Changes to a nanobody against a bacterial IS3/IS911 family transposase

Target sequence: MSEKQRKSFTAQFKAKVALEAIRGEKTLNEIGREFGIHPNLVGQWKREVQEHAAGLFEAKRGPKPADPLADPEKL

Starting nanobody: QVQLQESGGGLVQAGGSLRLSCAASGNLNSVSVMGWYRQAPGKEREFVAGIIRDVGLKYADSVKGRFTISRDNAKNTVYLQMNSLKPEDTAVYYCAVLYIRMGPPVTYRLYWGQGTQVTVSS

This is the structural model for those sequences.
């Protein structure tokens, strides 16, 4: 049995697909057909964006900026 | 390099409105999440609102129904319409941009503005 071929996609292409999915005007199947990729990949890339964004949105204090006391040039 | 410039802060009476804007310079053509945080004197910074494009919205519970976030992607500008302002909304408001690169691995960078003062008098 042949191993499933893995495609390499550019970051720009993944971003374009993920943003289309987040916009929600098309189903994952429609996006998959339009971009020539499996709908499961469309869903995966959508979730990756949403999960990173959720970290920003759900942190009560927000992501920390560089802490001056944690600056590696101190000490 | 992404640089952020907030504007629109000021003094307003309780019940009033302000609109904040934050223009980002630099390239945000990949996935970017823009949002607002605030920090009142003696308190920790807290999330206010965030947006992915014009559809992925989230608000802190304390501002739901009063604040509206929006974004002009062509201008790389995010807005915060603040209505029915209360004295407890008094804080420095910071714009933030999370740039997400979808390469292997998925990485991100976070940029902050310098802040704009909002003061709500009773």
């Amino acid at each position: 049995m042949s191993e499933k071929q893995r495609k390499s996609f550019t970051a720009q292409f993944k971003a374009k697909v993920a943003l289309e999915a987040i916009r929600g005007e098309k189903t994952l199947n429609e996006i998959g057909r339009e971009f020539g990729i499996h709908p499961n990949l469309v869903g995966q890339w959508k979730r990756e964006v949403q999960e990173h964004a959720a970290g920003l949105f759900e942190a009560k204090r927000g992501p920390k900026p560089a802490d001056p006391l944690a600056d590696p040039e101190k000490l | 390099q992404v640089q952020l410039q907030e504007s629109g802060g000021g003094l307003v009476q309780a019940g009033g409105s302000l609109r904040l804007s934050c223009a980002a310079s630099g390239n945000l053509n990949s996935v970017s999440v823009m949002g607002w945080y605030r920090q009142a004197p003696g308190k920790e910074r807290e999330f206010v609102a965030g947006i992915i494009r014009d559809v992925g919205l989230k608000y802190a519970d304390s501002v739901k129904g009063r604040f509206t976030i929006s974004r002009d992607n062509a201008k790389n500008t995010v807005y915060l319409q603040m209505n029915s302002l209360k004295p407890e909304d008094t804080a420095v408001y910071y714009c933030a941009v999370l740039y997400i690169r979808m390469g292997p691995p998925v990485t991100y960078r976070l940029y902050w503005g310098q802040g704009t003062q909002v003061t709500v008098s009773s």

The site is a largely helical face of the transposase. A nonpolar stretch runs through its Ala15, Leu19, Ile22, Val49, Ala53, Leu56 and Phe57, bordered by Lys14, Arg23, His52 and Glu58 and followed by a loop containing Pro63. All three CDRs and part of the nanobody's framework touch it. Numbering is sequential along each chain, with no antibody scheme applied. The structures and binding effects here, however plausible, are computed predictions and have not been measured. Each mutant is compared with its parent, the best design up to that point.

The predicted interaction between the target and the Tyr108→Arg mutant benefits. In CDR3, the tyrosine only grazes the target's His52, whereas arginine packs against it and hydrogen-bonds to its backbone. A long, flexible side chain with a polar tip probably reaches this residue more easily than a rigid ring. This mutant becomes the parent.

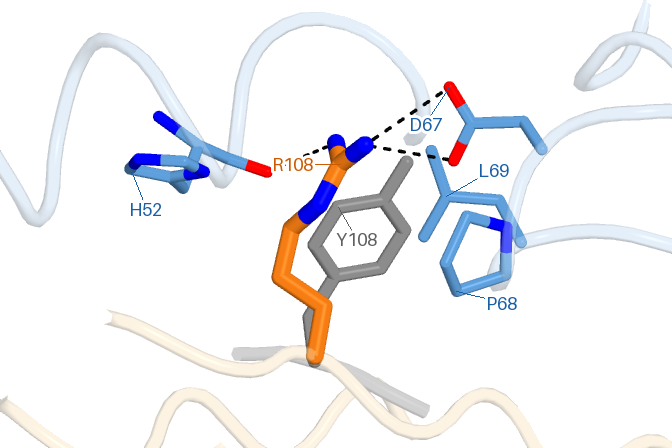
Tyr108→Arg beside target His52, Asp67, Pro68 and Leu69, with the old side chain gray, the new one orange and target residues blue. Throughout, dashed lines are the polar contacts of just the one model drawn; only those that persist from model to model count as bonds in the text.

The predicted outcome for Val55→Arg/Met102→Tyr is a large loss, with no reliable pose. In the parent, CDR2's Val55 rests on target Ile22 and Arg23, while CDR3's Met102 lies among target Lys14, Ala15, Trp45, Glu48 and Val49. Arginine may be repelled by Arg23, and tyrosine may fit poorly where methionine can bend, but the two effects cannot be separated.

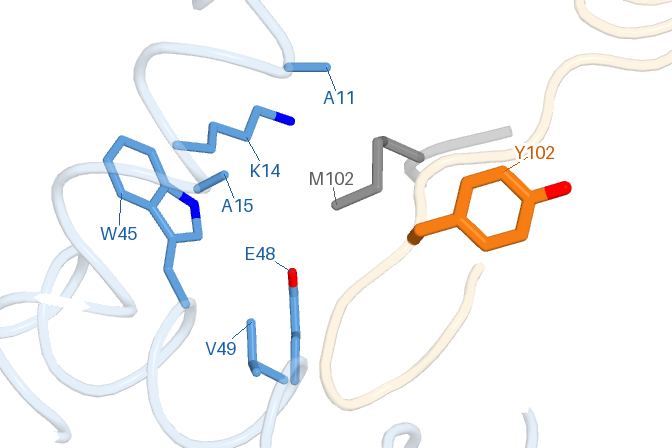
Met102→Tyr among target Ala11, Lys14, Ala15, Trp45, Glu48 and Val49.

Here is what Arg108→Phe does to this binder: it sharply lowers predicted affinity and leaves the pose uncertain. Phenylalanine cannot form arginine's hydrogen bond to the target's His52 backbone, and it may also lack the flexibility to pack there.

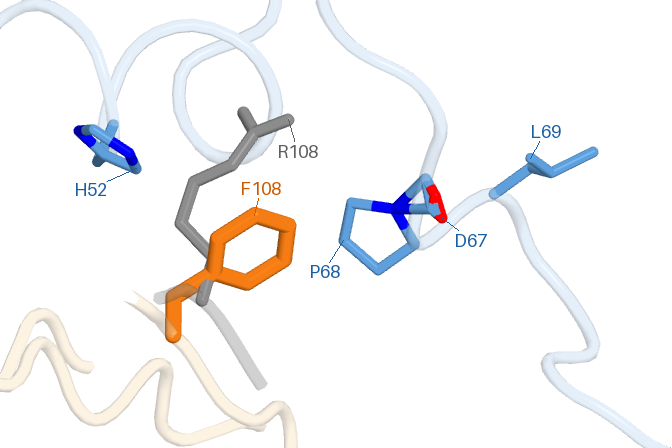
Arg108→Phe near target His52, Asp67, Pro68 and Leu69.

With Leu110→Tyr, the modelled interaction is essentially unaffected. This CDR3 position gives up its packing on target Pro63 and only brushes Gly55 and Leu56. The binder's Tyr37 gains a hydrogen bond to the backbone of target Ala59, while its Arg108 loses the one to His52. These exchanges may offset each other, and the leucine stays.

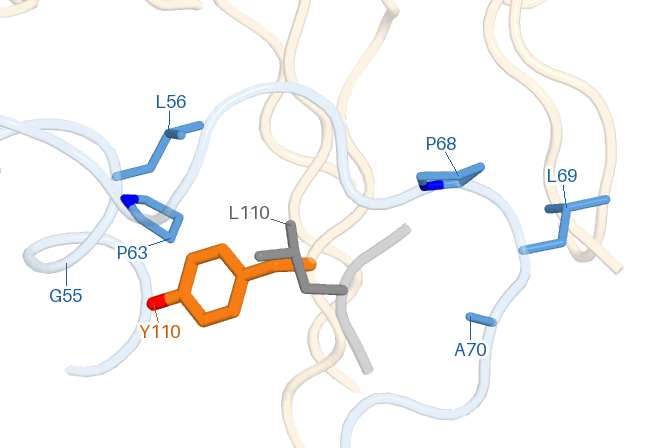
Leu110→Tyr with target Gly55, Leu56, Pro63 and Pro68 to Ala70.

For Met34→Ser, the computed outcome is a gain. This CDR1 methionine has no persistent contact with the target, and serine barely reaches its Leu56 and Phe57. Elsewhere, the binder's Ile52 replaces Ile100 against target Ala53, Trp112 hydrogen-bonds to the backbone of target Lys64, and Arg108 loses its backbone bond to His52. Serine's own contacts do not explain the gain, which may come from a small resettling of the loops. The change is carried forward.

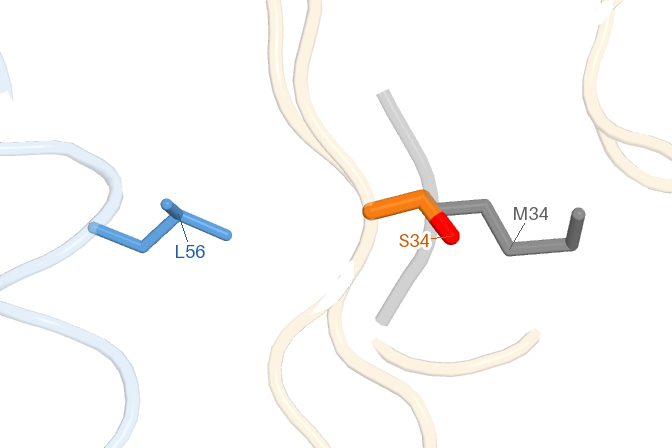
Met34→Ser beside target Leu56.

Val33→Pro/Ile51→Trp is predicted to lower affinity greatly, and no dependable pose emerges. The parent's Val33, in CDR1, packs on target Ala53, Leu56 and Phe57, while its Ile51, in CDR2, hardly touches Phe57. Proline could distort the backbone and tryptophan could crowd the nanobody's own fold, so either might be responsible.

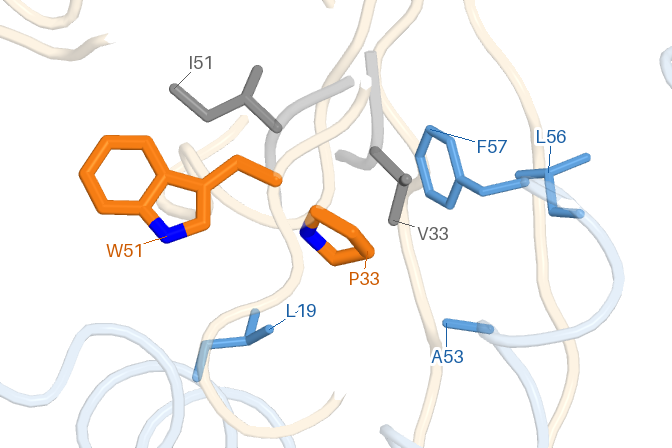
Val33→Pro/Ile51→Trp with target Leu19, Ala53, Leu56 and Phe57.

The predicted interaction of the Gly50→Ile mutant is about the same as the parent's. Glycine, in CDR2, just skims target Phe57, whereas isoleucine packs on both Leu56 and Phe57. Other contacts come and go, with the binder's Val33 leaving Phe57 and its Ile52 leaving Ala53. The added bulk seems to redistribute the packing without improving it, and glycine is retained.

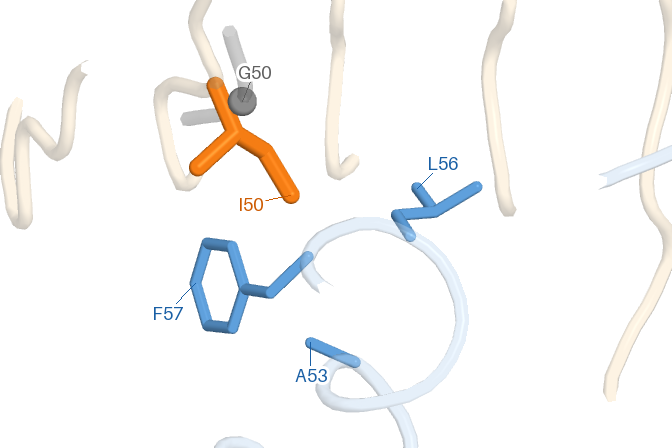
Gly50→Ile facing target Ala53, Leu56 and Phe57.

The modelled outcome for Val31→Leu/Val33→Ile is a gain. Both CDR1 side chains grow by one carbon. Leu31 keeps the valine's contacts with target Ala15, Leu19 and Val49, and Ile33 adds target His52 to Ala53, Leu56 and Phe57. Fuller coverage of the nonpolar face plausibly accounts for the gain, though neither change can be credited alone. It comes despite the loss of a salt bridge between the binder's Asp54 and target Arg23. This double mutant is the new parent.

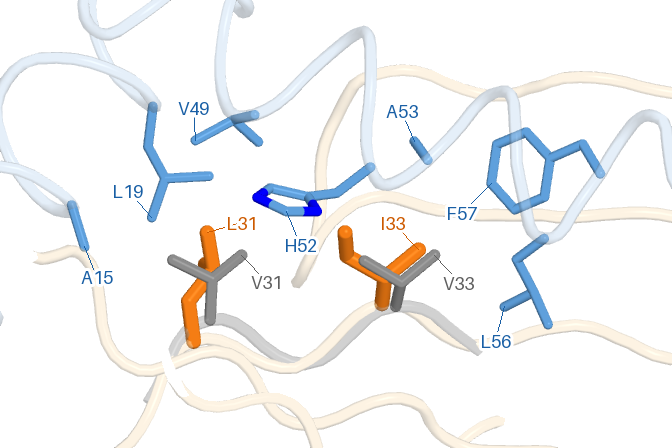
Val31→Leu/Val33→Ile against target Ala15, Leu19, Val49, His52, Ala53, Leu56 and Phe57.

Gly103→His lowers the expected affinity. The backbone of this CDR3 glycine hydrogen-bonds to target Lys14, while histidine makes only glancing contact with target Phe9 and Ala11. The binder's Met102 takes over the bond to Lys14 but loses target Glu48, and Arg101 comes off Ala11. A side chain here appears to disturb how the loop sits.

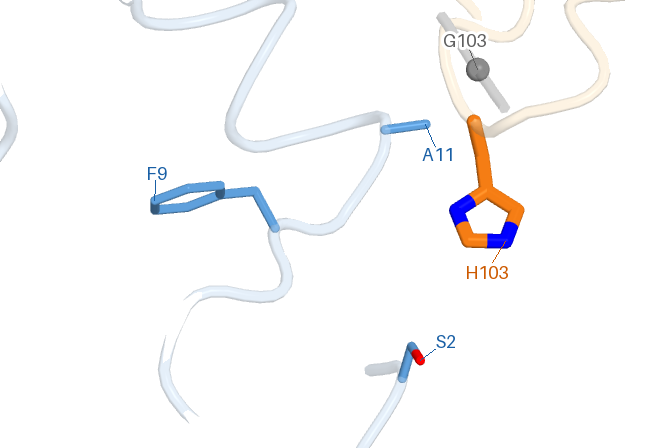
Gly103→His near target Ser2, Phe9 and Ala11.

The computed interaction with the Gly103→Gln mutant suffers. Glutamine packs on target Ala11, which the binder's Arg101 no longer touches. The backbone bond to target Lys14 again passes to Met102, whose packing on Lys14 and Ala15 is lost. Two different side chains failing similarly suggests that the loop needs glycine's small size or backbone freedom.

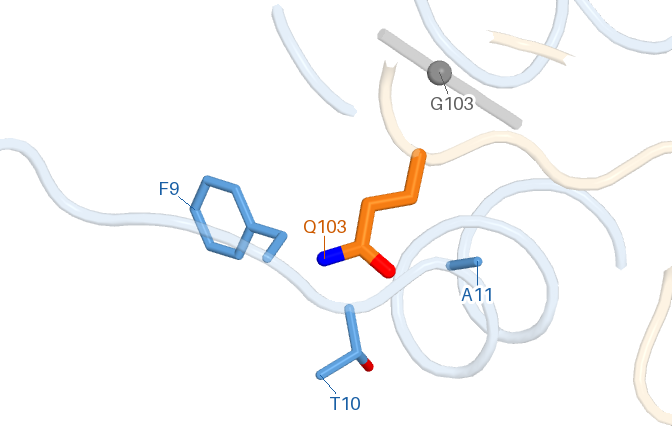
Gly103→Gln near target Phe9, Thr10 and Ala11.

The predicted result of Arg108→Val is a large loss. In the current parent, arginine both packs on and hydrogen-bonds to target His52, and valine keeps only the packing. The pose shifts, taking the binder's Ile33 and Ile100 off His52 and its Leu110 off Pro63. A short nonpolar contact seems insufficient to hold this arrangement.

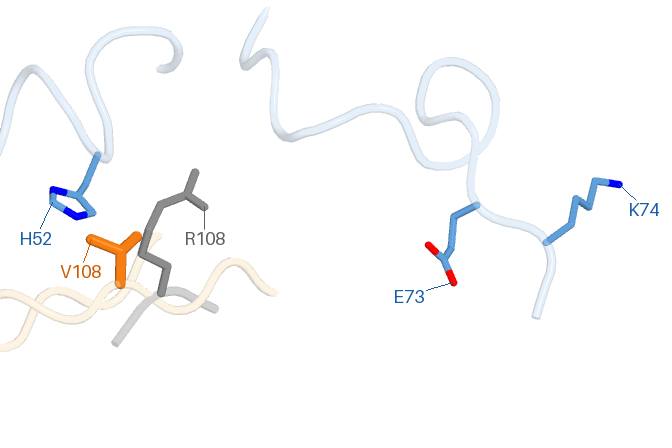
Arg108→Val with target His52, Glu73 and Lys74.

Val55→Pro cuts the modelled affinity sharply. Valine's packing on target Ile22 and Arg23 disappears, and proline finds no lasting contact. The nanobody moves, its Ile52 losing target Phe57, Ile33 losing His52 and Leu110 losing Pro63. Proline's constrained backbone may reshape CDR2, which would explain why the damage spreads.

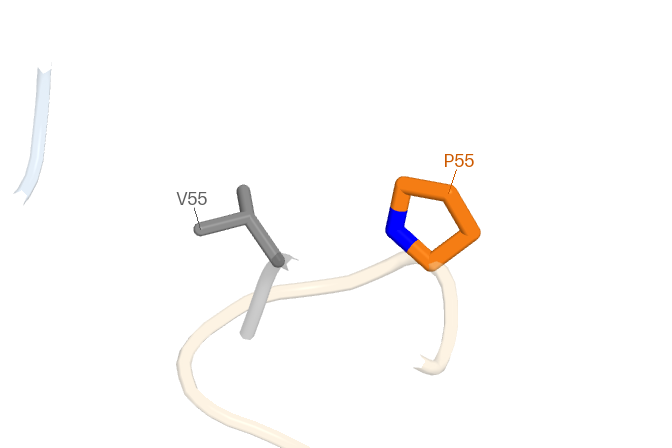
Val55→Pro, with the parent laid onto the mutant's pose.

For the Arg108→Tyr mutant, the predicted interaction suffers badly. Restoring the starting residue gives up the contacts with target His52, and the tyrosine hydrogen-bonds to the backbone of target Lys64 in a shifted pose. Hydrogen-bonding ability alone is apparently not enough, and arginine's reach, flexibility or charge probably matters too.

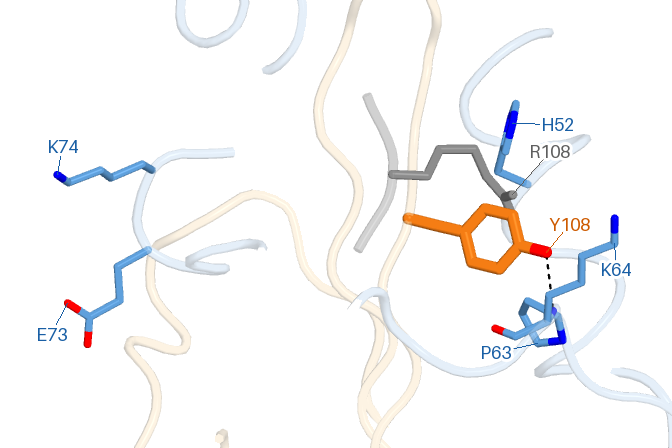
Arg108→Tyr with target His52, Pro63, Lys64, Glu73 and Lys74.

The computed outcome for Ile33→Ser is a heavy loss. Isoleucine packs on target His52, Ala53, Leu56 and Phe57, while serine only skims the last three. The binder's Ile52 also loses target Ile22, and new contacts elsewhere do not compensate. A small polar side chain likely leaves this nonpolar patch poorly covered.

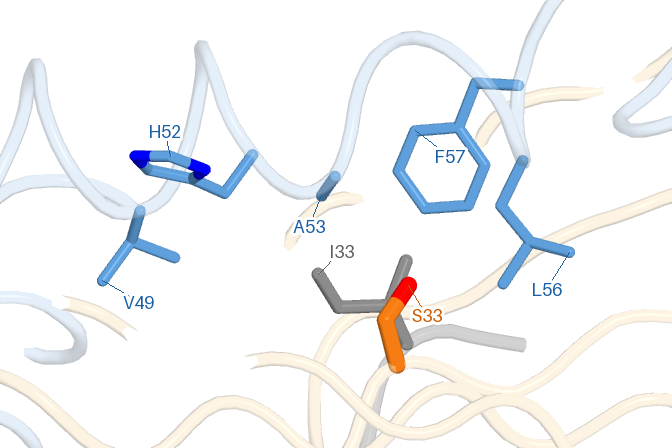
Ile33→Ser facing target Val49, His52, Ala53, Leu56 and Phe57.

Ile100→Asn greatly reduces predicted affinity, and the mutant has no trustworthy pose. In the parent this CDR3 isoleucine packs on target His52. That modest contact hardly explains so large an effect, although a polar amide may be costly to bury here or may unsettle the loop.

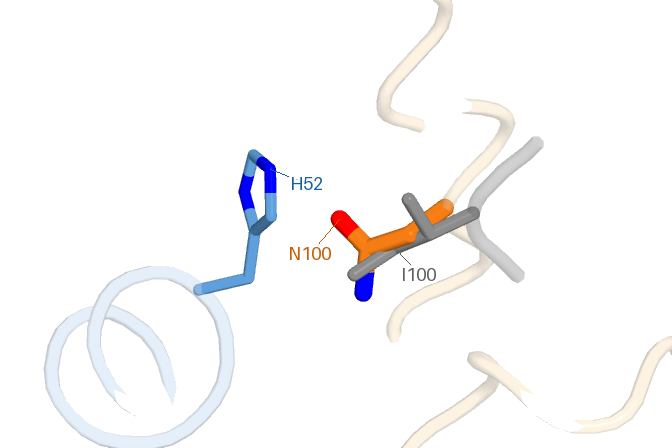
Ile100→Asn beside target His52, with the mutant laid onto the parent's pose.

With Ile33→Leu/Arg108→Tyr, the modelled interaction suffers severely and the binding mode is unresolved. Both parent residues touch target His52, and Ile33 also covers Ala53, Leu56 and Phe57. Since the tyrosine is very damaging by itself, this mutant says little about leucine at position 33.

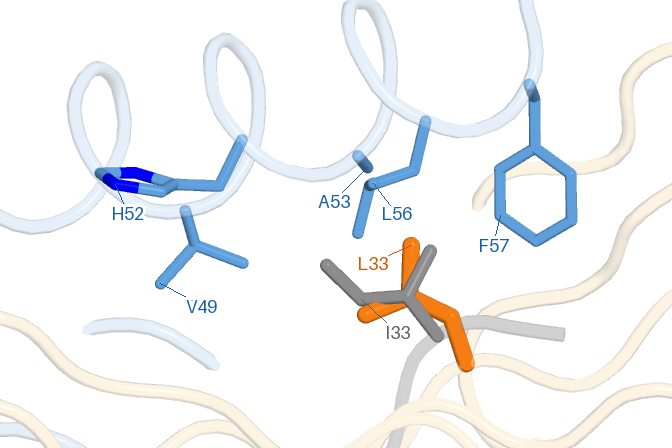
Ile33→Leu facing target Val49, His52, Ala53, Leu56 and Phe57.

The expected outcome for Val55→Ile/Leu110→Phe is a loss. Ile55 keeps target Ile22 and Arg23 and adds Leu19, while Phe110 trades target Pro63 for Leu56. Losing Pro63 is a doubtful explanation, because tyrosine at position 110 did so without a net penalty in an earlier parent. The contacts do not show which change is at fault.

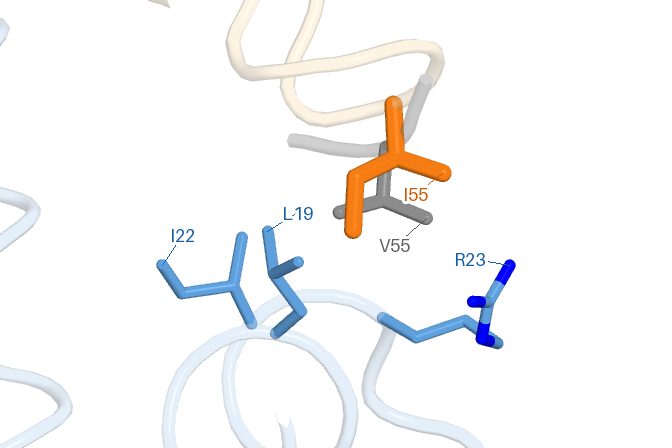
Val55→Ile against target Leu19, Ile22 and Arg23.

Arg109→Lys leaves predicted affinity about where it was. Neither side chain at this CDR3 position holds a contact with the target, and the positive charge is preserved, so a neutral result is reasonable. The parent is kept.

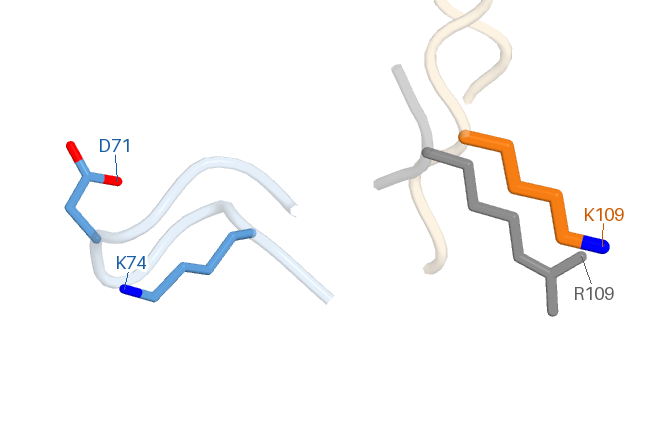
Arg109→Lys near target Asp71 and Lys74.

The computed interaction with the Arg53→Asp/Leu57→Ile mutant is essentially unaffected. In CDR2, aspartate packs on target Leu19 as arginine did, and position 57 stays out of steady contact. The binder's Glu44 gains packing on target Arg61, and its Leu31 loses Ala15. Reversing a charge that started near target Arg23 brings no evident benefit in this pair, and neither change is kept.

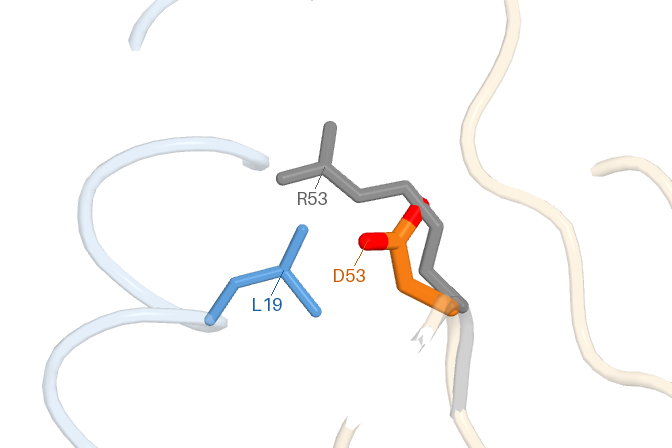
Arg53→Asp beside target Leu19.

The best design overall carries Val31→Leu/Val33→Ile/Met34→Ser/Tyr108→Arg. It is predicted to bind far better than the starting nanobody, and its interface is modelled with confidence.

Final nanobody: QVQLQESGGGLVQAGGSLRLSCAASGNLNSLSISGWYRQAPGKEREFVAGIIRDVGLKYADSVKGRFTISRDNAKNTVYLQMNSLKPEDTAVYYCAVLYIRMGPPVTRRLYWGQGTQVTVSS

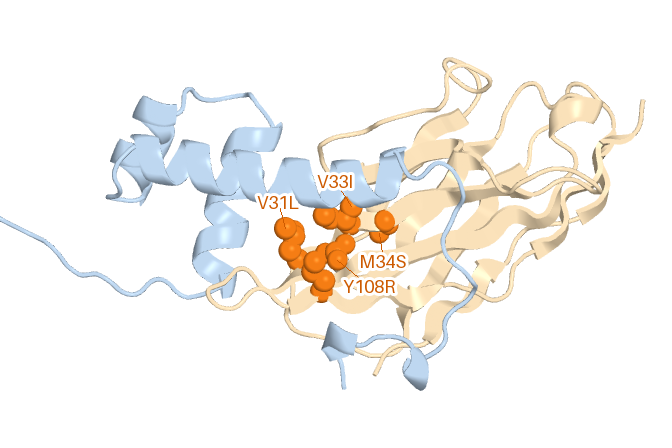
The final complex, with the target pale blue, the binder pale orange and side chains that differ from the start as orange spheres.

The predictions favor aliphatic side chains over the target's nonpolar helical face. Binder Leu31 covers target Ala15, Leu19 and Val49, and Ile33 covers His52, Ala53, Leu56 and Phe57, with Ile52 and Phe47 also meeting Phe57. Binder Val55 suits target Ile22 and Arg23. At target His52, the favored partners are a nonpolar Ile100 and a long, hydrogen-bonding Arg108. Near target Lys14, the models prefer glycine at binder position 103, next to a Met102 that reaches Trp45 and Val49. Serine is favored over methionine at position 34, probably indirectly. The binder's Tyr37 hydrogen bond to the Leu56 backbone and Lys58 salt bridge to Glu58 are present at both start and finish, though neither is tested.

The predictions disfavor small polar residues at binder positions 33 and 100, proline at 55, histidine or glutamine at 103, and aromatic or short nonpolar residues at 108. Positions 50, 53, 57, 109 and 110 tolerate at least one alternative without gaining from it, so an added contact or a reversed charge should not be assumed to improve predicted binding.